A tyrosine stood out from a helix in the middle of this binding site, with acidic residues to one side and a tryptophan and several arginines on the nearby strands. It belonged to the target, a bacterial transcription regulator PadR N-terminal domain-containing protein, and a helical minibinder of 92 residues was modelled against it.

Target sequence: MTQSQLDKIRLELRRGVLVLAVLASLKEAHYGYSLRKQLNDNGIEIDEGTLYPLIRRLAEQGLLDSEWQQGEGRERRYYQLSASGHSLLGQLTDEWQQLNGALSNLLGVKPEETA

Starting binder: SKVTAEERREMDRFLFAFAEAVAELLDIIISLAEGDPDLEDAYEEAERLSYDINRYVFIIEKSSDFERILRGVLKIRREAFELYDEVKRRKN

Structure prediction before any mutation:
């Protein structure tokens, strides 16, 4: 397996998790920099050139609302889940829980670490 | 430079919208080239330019160096238009 093939497999695993993490974070309004900081502070590292295309795609799909707001001394473009975005987040959360349970069984790992 | 607070807000909005328009053009190029083995090099170039322009969107939120940002965005825009024209010709 080449390094490029390995990197593609890793990307496939990460993409679904990143989408869910971004949707979950945008239950509150964020601009690009503050969203990246929130993700990083929660252990989900993503660089600036990777995050914004995802935000733009979600907005184009109608899953995010945006507006200009005054923030931290400057006016910035803030994003937040639309009604459709909240609905999708709920559905994806349910699906993630089912998949996590199934994968834990296959891997021999119990999901009860947090009670 | 001596800009008012309102002029700075207008400049920031302009740069953001301008960078977004370039990013949208690159999304179109990516869509046109995606899945076509004859356009794999153009697809990879469009993704590189898309990565670069989206970095400028974040820089706009942190920096007041308007001229440097504008020059960078304009360079990427020129490269994106050249790539768009190339992809259109090769798909004919």
């Amino acid at each position: 397996m080449t390094q490029s093939q390995l990197d593609k497999i890793r990307l496939e695993l990460r993409r679904g998790v990143l989408v869910l993490a971004v949707l979950a974070s945008l239950k509150e309004a964020h601009y690009g920099y503050s969203l990246r900081k929130q993700l990083n502070d929660n252990g989900i590292e993503i660089d600036e050139g990777t995050l914004y295309p995802l935000i733009r795609r979600l907005a184009e799909q109608g899953l995010l609302d945006s507006e200009w707001q005054q923030g931290e001394g400057r006016e910035r473009r803030y994003y937040q889940l639309s009604a459709s975005g909240h609905s999708l987040l709920g559905q994806l959360t349910d699906e993630w829980q089912q998949l996590n349970g199934a994968l834990s069984n296959l891997l021999g790992v119990k999901p009860e670490e947090t009670a | 430079s001596k800009v008012t607070a309102e002029e700075r807000r207008e400049m920031d909005r302009f740069l953001f919208a301008f960078a977004e328009a370039v990013a949208e053009l690159l999304d179109i190029i990516i869509s046109l080239a995606e899945g076509d083995p004859d356009l794999e090099d153009a697809y990879e170039e469009a993704e590189r330019l898309s990565y670069d322009i989206n970095r400028y969107v974040f820089i706009i939120e942190k920096s007041s160096d308007f001229e440097r940002i504008l020059r960078g965005v304009l360079k990427i825009r020129r490269e994106a238009f050249e790539l768009y024209d190339e992809v259109k010709r090769r798909k004919n």

Every structure and outcome here came from computation rather than measurement.

In the starting model, the binder's first two helices surrounded that tyrosine, Tyr52. Helix 1 also reached the target's Trp68, Glu75 and Arg77, while helix 2 ran past its Asp47, Glu48 and Tyr33. Each step made one or more substitutions in the current lead, meaning the best design so far.

## Step 1: I60W

Predicted binding for the I60W variant was about level with the starting design, which stayed the lead. Ile60, late in helix 2, hydrogen-bonded to the target's Arg74 through its backbone, a bond that tryptophan preserved. The binder's Phe58 also picked up contact with the target's Arg36, to no evident benefit.

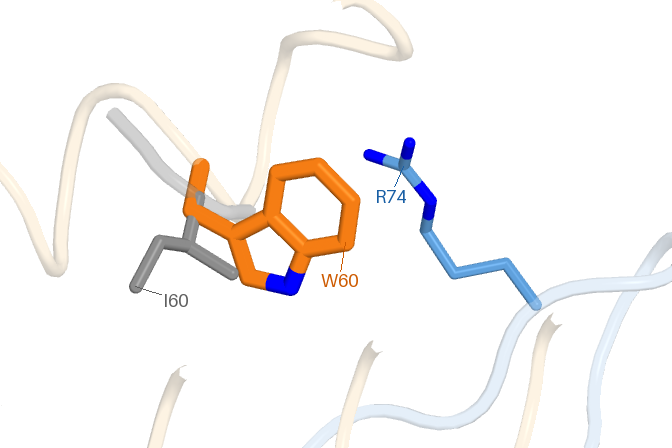
I60W beside the target's Arg74, with the old side chain in gray, the new one in orange and the target in blue. Dashes in these pictures mark polar contacts in a single prediction; the discussion ignores those that don't recur across predictions.

## Step 2: V57A

Next came V57A, and the resulting binder was predicted to hold about as tightly as the current lead. Valine in helix 2 rested against the target's Tyr52, and the smaller alanine still reached that ring. The substitution was not kept.

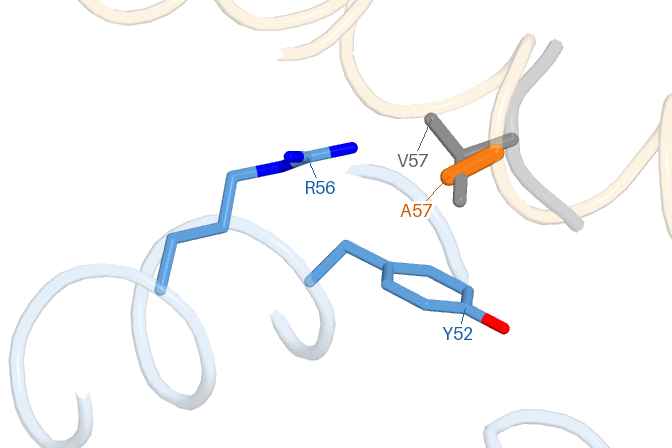
V57A with the target's Tyr52 and Arg56.

## Step 3: R13T

R13T against the current lead: weaker predicted binding. Arg13, in helix 1, lay against the target's Trp68 and formed a salt bridge with its Glu75. Threonine is short and uncharged, so it probably could do neither job, and the variant could not be placed reliably on the target.

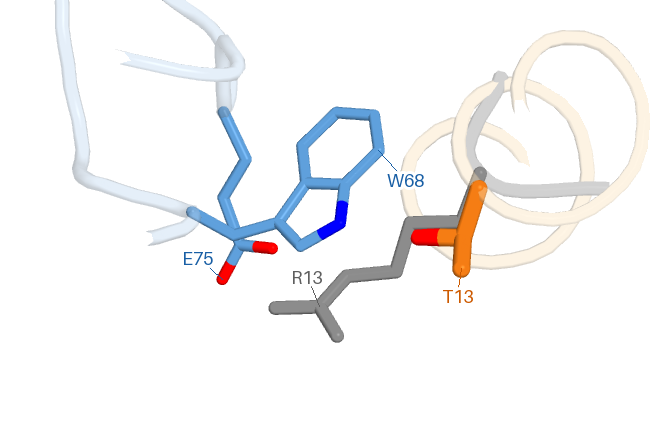
R13T with the target's Trp68 and Glu75.

## Step 4: K62R

For the K62R variant, computed binding showed a gain over the current lead. Lys62, at the end of helix 2, leaned on the target's Tyr33. Arginine kept that contact and added a salt bridge to the target's Glu48, which the binder's Arg55 now touched as well. Arginine's broad charged tip may have reached the acid more easily. K62R was carried forward.

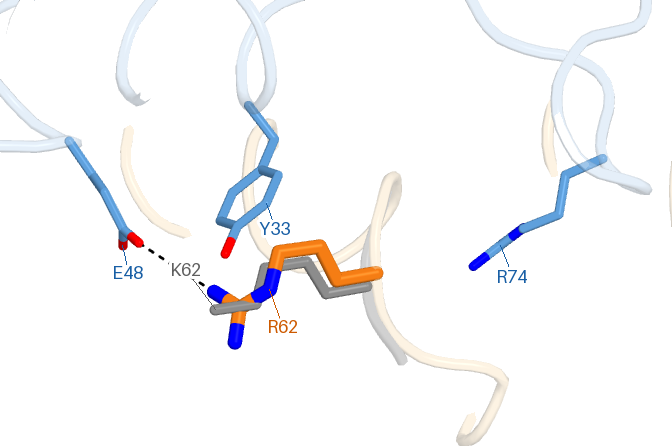
K62R among the target's Tyr33, Glu48 and Arg74.

## Step 5: F58R

With F58R, the result was a looser predicted binder than the current lead. Phe58, in helix 2, nestled among the target's Gly32, Tyr33, Glu48, Leu51 and Tyr52. The variant bound in a different arrangement, with Arg58 meeting the target's Trp68 and Glu75 instead. The original pocket apparently suited a nonpolar ring better than a charge.

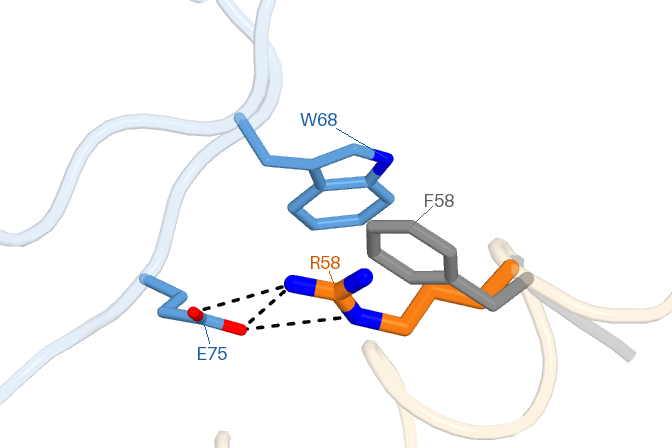
F58R near the target's Trp68 and Glu75, with the old binder laid onto the new pose.

## Step 6: A23L

A23L versus the current lead: far weaker, by prediction. Ala23, in helix 1, only grazed the target's Arg56, and leucine left no dependable model of the complex. A residue with little contact can still have little room, and crowding was a plausible cause.

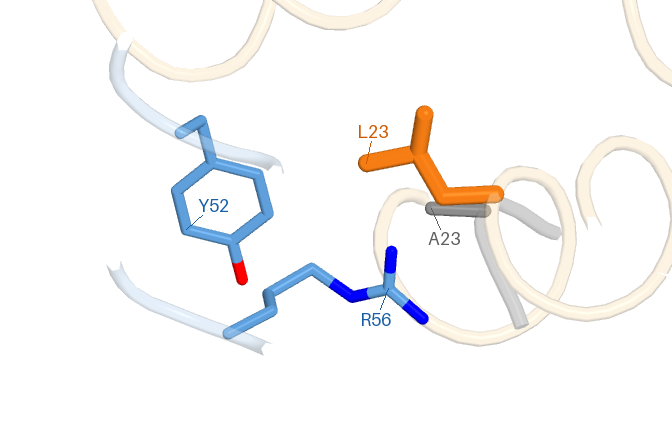
A23L with the target's Tyr52 and Arg56.

## Step 7: R13G

Modelled binding for R13G showed a large loss relative to the current lead. Glycine removed the side chain that had engaged the target's Trp68 and Glu75, and no convincing complex emerged. Its flexibility may also have loosened helix 1.

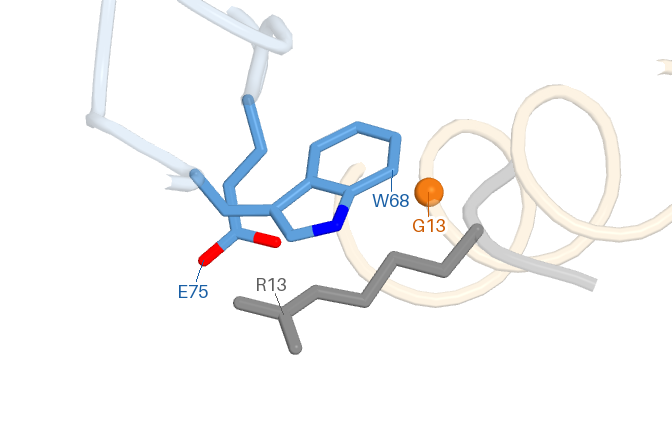
R13G with the target's Trp68 and Glu75.

## Step 8: D12T/A23K/F58R/R62F

D12T/A23K/F58R/R62F gave a binder expected to be far looser than the current lead, with no trustworthy placement. Asp12 in helix 1 and Arg62 in helix 2 gave up the charges that had paired with the target's Arg74 and Glu48, respectively. Lys23 brought positive charge near the target's Arg56, and position 58 lost its ring. Any of these could have contributed.

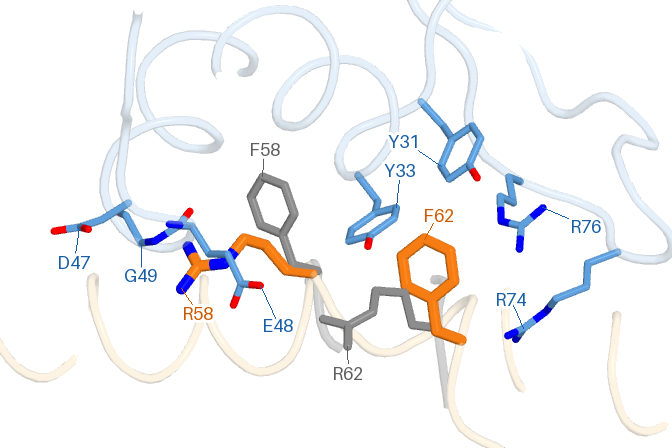
F58R and R62F laid onto the earlier design's pose, near target residues including Tyr33, Glu48 and Arg74.

## Step 9: F16I

F16I compared with the current lead: much weaker predicted binding. Phe16, in helix 1, fitted against the target's Tyr52, Trp68 and Arg77, whereas the isoleucine variant found no reliable position. Both side chains are hydrophobic, so the ring's reach and flat face probably mattered among these aromatic and cationic neighbours.

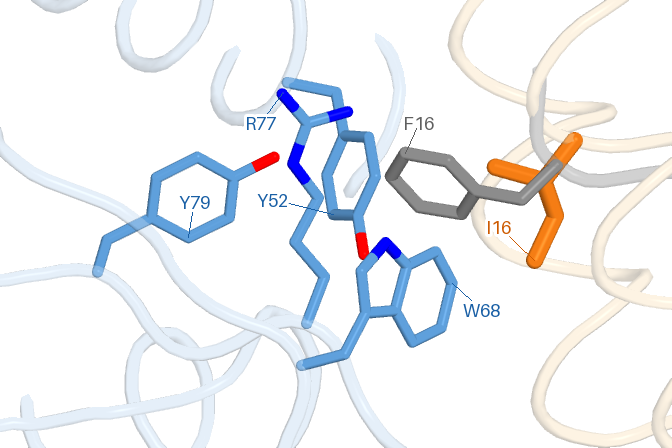
F16I among the target's Tyr52, Trp68, Arg77 and Tyr79.

## Step 10: Y51H

For Y51H, predicted binding fell below that of the current lead. Tyr51, in helix 2, lay over the target's Asp47 and Gly49. Histidine kept the Gly49 contact and hydrogen-bonded to Asp47, but no longer packed against it. The larger ring may have covered this patch better.

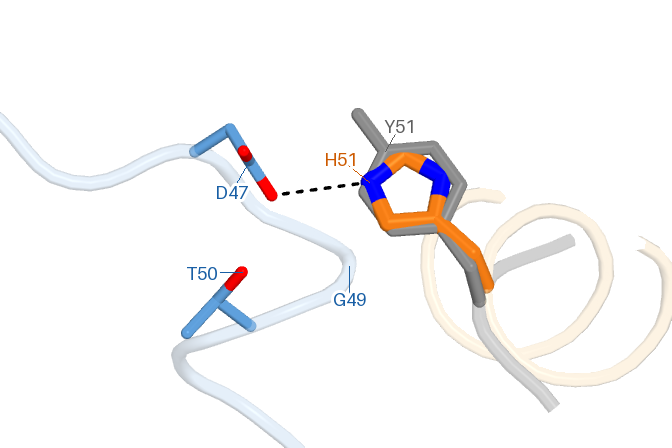
Y51H with the target's Asp47, Gly49 and Thr50.

## Step 11: V57F

V57F produced a tighter predicted binder than the current lead. Valine had touched the target's Tyr52, while phenylalanine extended to its Arg56 too. Since alanine had made little difference here, the gain plausibly came from surface that neither small residue could reach.

Elsewhere, the binder's Glu20 traded a hydrogen bond to the target's Tyr52 for a renewed salt bridge with Arg77, and the binder's Arg62 slipped off the target's Tyr33. V57F joined K62R in the lead.

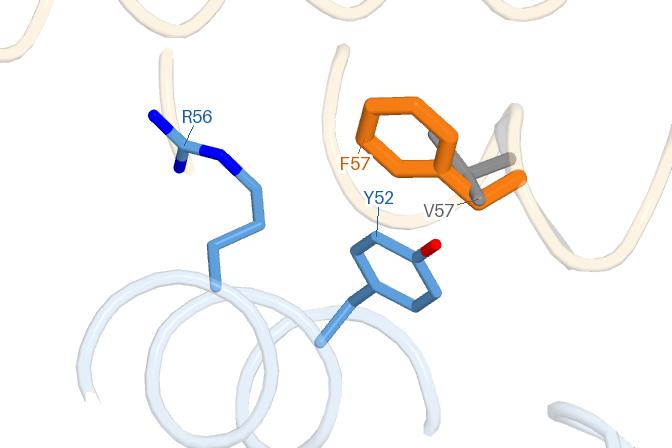
V57F with the target's Tyr52 and Arg56.

## Step 12: A23T

A23T against the current lead: weaker computed binding. Threonine hydrogen-bonded to the target's Arg56, which alanine had merely brushed, and the binder's Arg62 returned to the target's Tyr33. However, the binder's Phe57 lost its contact with Arg56. As with leucine, extra bulk at position 23 seemed to interfere with packing.

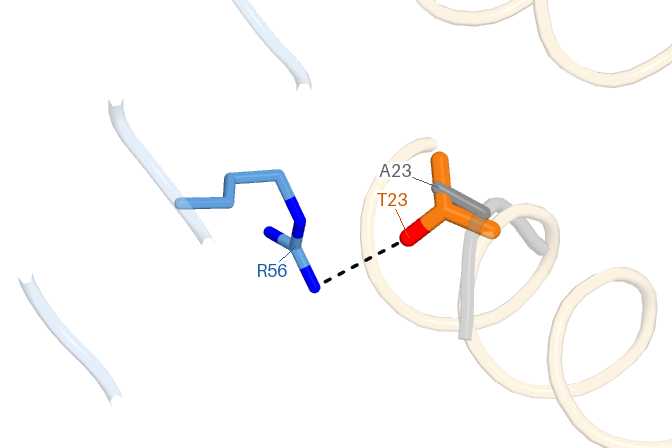
A23T beside the target's Arg56.

## Step 13: R8V/R55N/F58W/S63D

Predicted binding for R8V/R55N/F58W/S63D dropped far below the current lead's. In helix 2, Trp58 touched the target's Tyr33 and hydrogen-bonded to Glu48, but lost Gly32, Leu51 and Tyr52. Asn55 exchanged contact with the target's Glu48 for a hydrogen bond to the backbone of Gly49.

Val8, in helix 1, lost a glancing contact with the target's Arg74. The binder's loop residue 63 kept its backbone bond to that arginine, while its Glu61 did not. A poorly fitting tryptophan was one possible cause, though it was never tested alone.

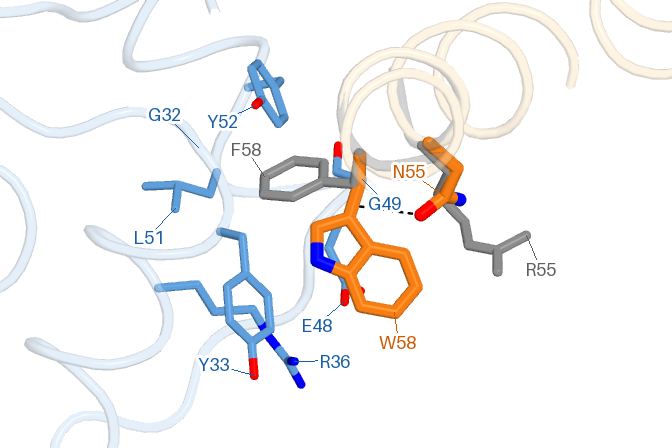
F58W and R55N with target residues including Tyr33, Glu48, Gly49 and Tyr52.

## Step 14: L25I/I28E/S64D/F66Y

With L25I/I28E/S64D/F66Y, the binder was modelled as tighter than the current lead. Loop residue Ser64 had only skimmed the target's Arg74, and aspartate formed a salt bridge with it. Tyr66, in helix 3, hydrogen-bonded to the same arginine, where phenylalanine had made no lasting contact. The binder's Glu61 lost its backbone bond to Arg74.

Positions 25 and 28, in helix 1, had no consistent target contact before or after. The new polar partners for Arg74 offered a likely explanation, but no substitution could be credited individually. All four were carried forward.

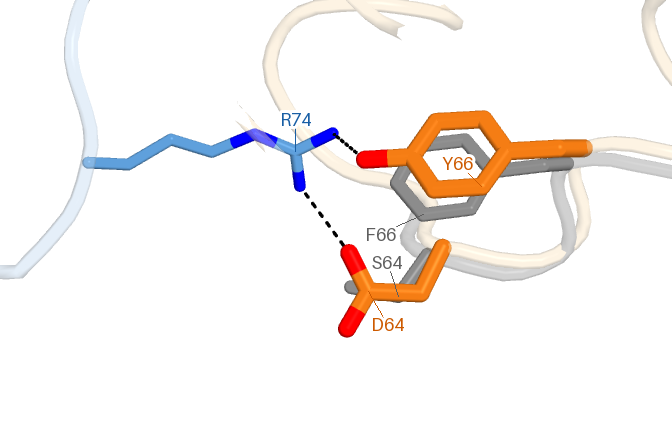
S64D and F66Y beside the target's Arg74.

## Step 15: R13F/A23L/F58S/Y66F

R13F/A23L/F58S/Y66F versus the current lead: far weaker predicted binding, and no credible bound arrangement. The binder lost the charge facing the target's Glu75, the ring lodged by Tyr33 and Tyr52, and the hydroxyl offered to Arg74. It also carried Leu23, already unfavorable alone. Their shares in the loss could not be separated.

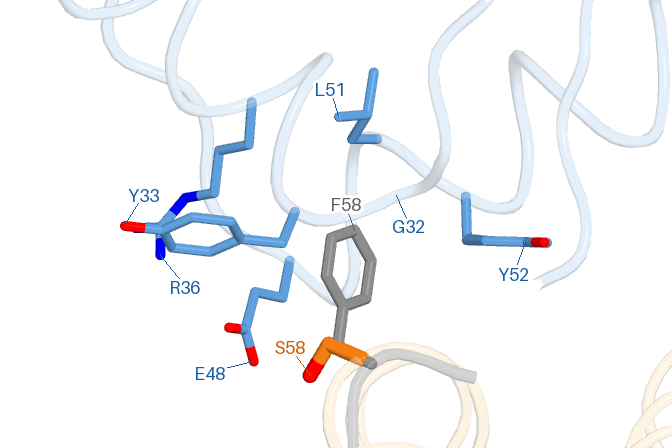
F58S laid onto the earlier design's pose, near target residues including Tyr33, Leu51 and Tyr52.

## Step 16: A21R

Computed binding for A21R was roughly on a par with the current lead. Neither alanine nor arginine at this helix 1 position made persistent contact with the target, which probably explained the tolerance. The lead stayed unchanged.

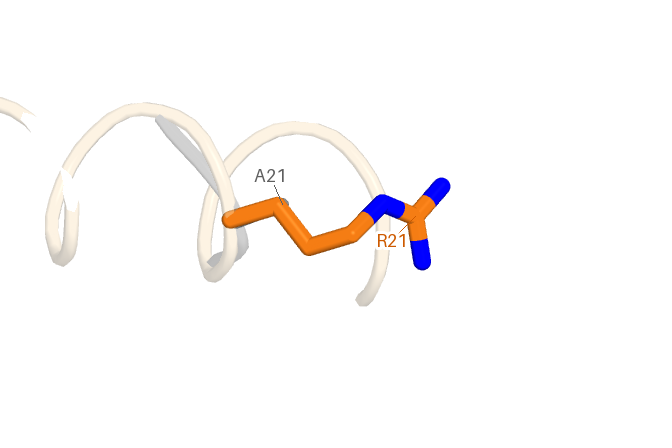
A21R, with no target residue close enough to be drawn.

## Step 17: R13G

R13G was tried again, and the resulting binder was predicted to be looser than the current lead. Glycine hardly reached the target's Trp68 and lost the salt bridge to Glu75, while the binder's Glu24 came near the like-charged Glu60 of the target. The loss was milder than in step 7, perhaps because contacts acquired since then helped hold the binder in place. Arg13 stayed.

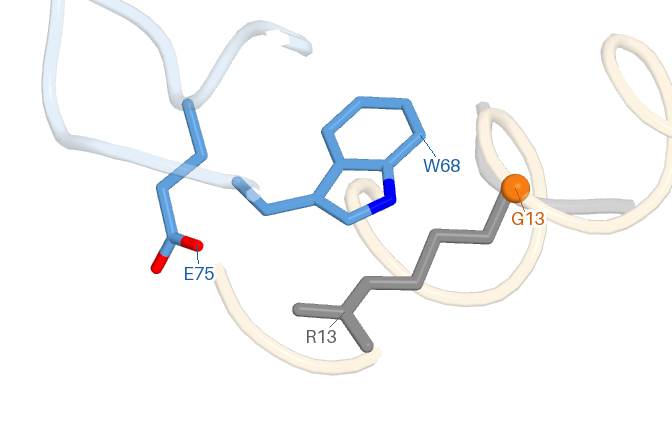
R13G beside the target's Trp68 and Glu75.

## The final design

The best design was the one from step 14, carrying L25I/I28E/V57F/K62R/S64D/F66Y. Its predicted binding was far better than the starting design's, and its interface was modelled with confidence.

Final binder: SKVTAEERREMDRFLFAFAEAVAEILDEIISLAEGDPDLEDAYEEAERLSYDINRYFFIIERSDDYERILRGVLKIRREAFELYDEVKRRKN

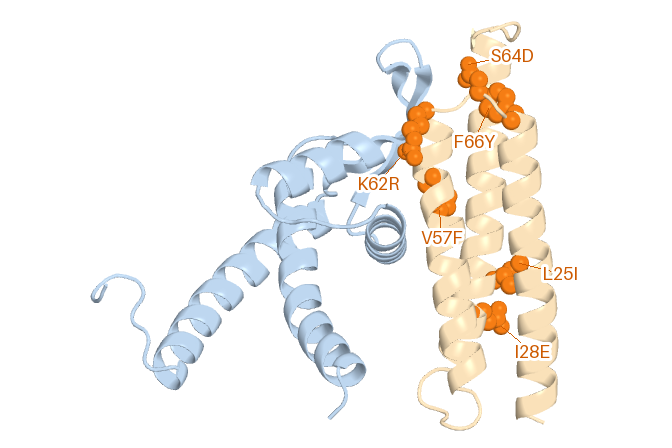
The whole final complex, with the target in pale blue, the binder in pale orange and side chains that differ from the start as orange spheres.

## What this target wanted

The predictions favored aromatic rings around the target's Tyr52: the binder's Phe16 toward Trp68, Phe57 toward Arg56 and Phe58 in the pocket by Tyr33. Nearby, tyrosine did better than histidine at binder position 51.

Around that core, they favored complementary polar groups. Arginines at binder positions 13 and 62 paired with the target's Glu75 and Glu48. The binder's Asp12, Asp64 and Tyr66 gathered around the target's Arg74, although none was tested alone. Its Glu20 and Asp27, never varied, paired with the target's Arg77 and Arg56.

The changes to avoid were shortening Arg13, replacing Phe16 with a branched aliphatic residue, putting arginine at position 58 and enlarging Ala23. At positions 23 and 51, predicted binding fell when packing was lost, even with a hydrogen bond gained in exchange.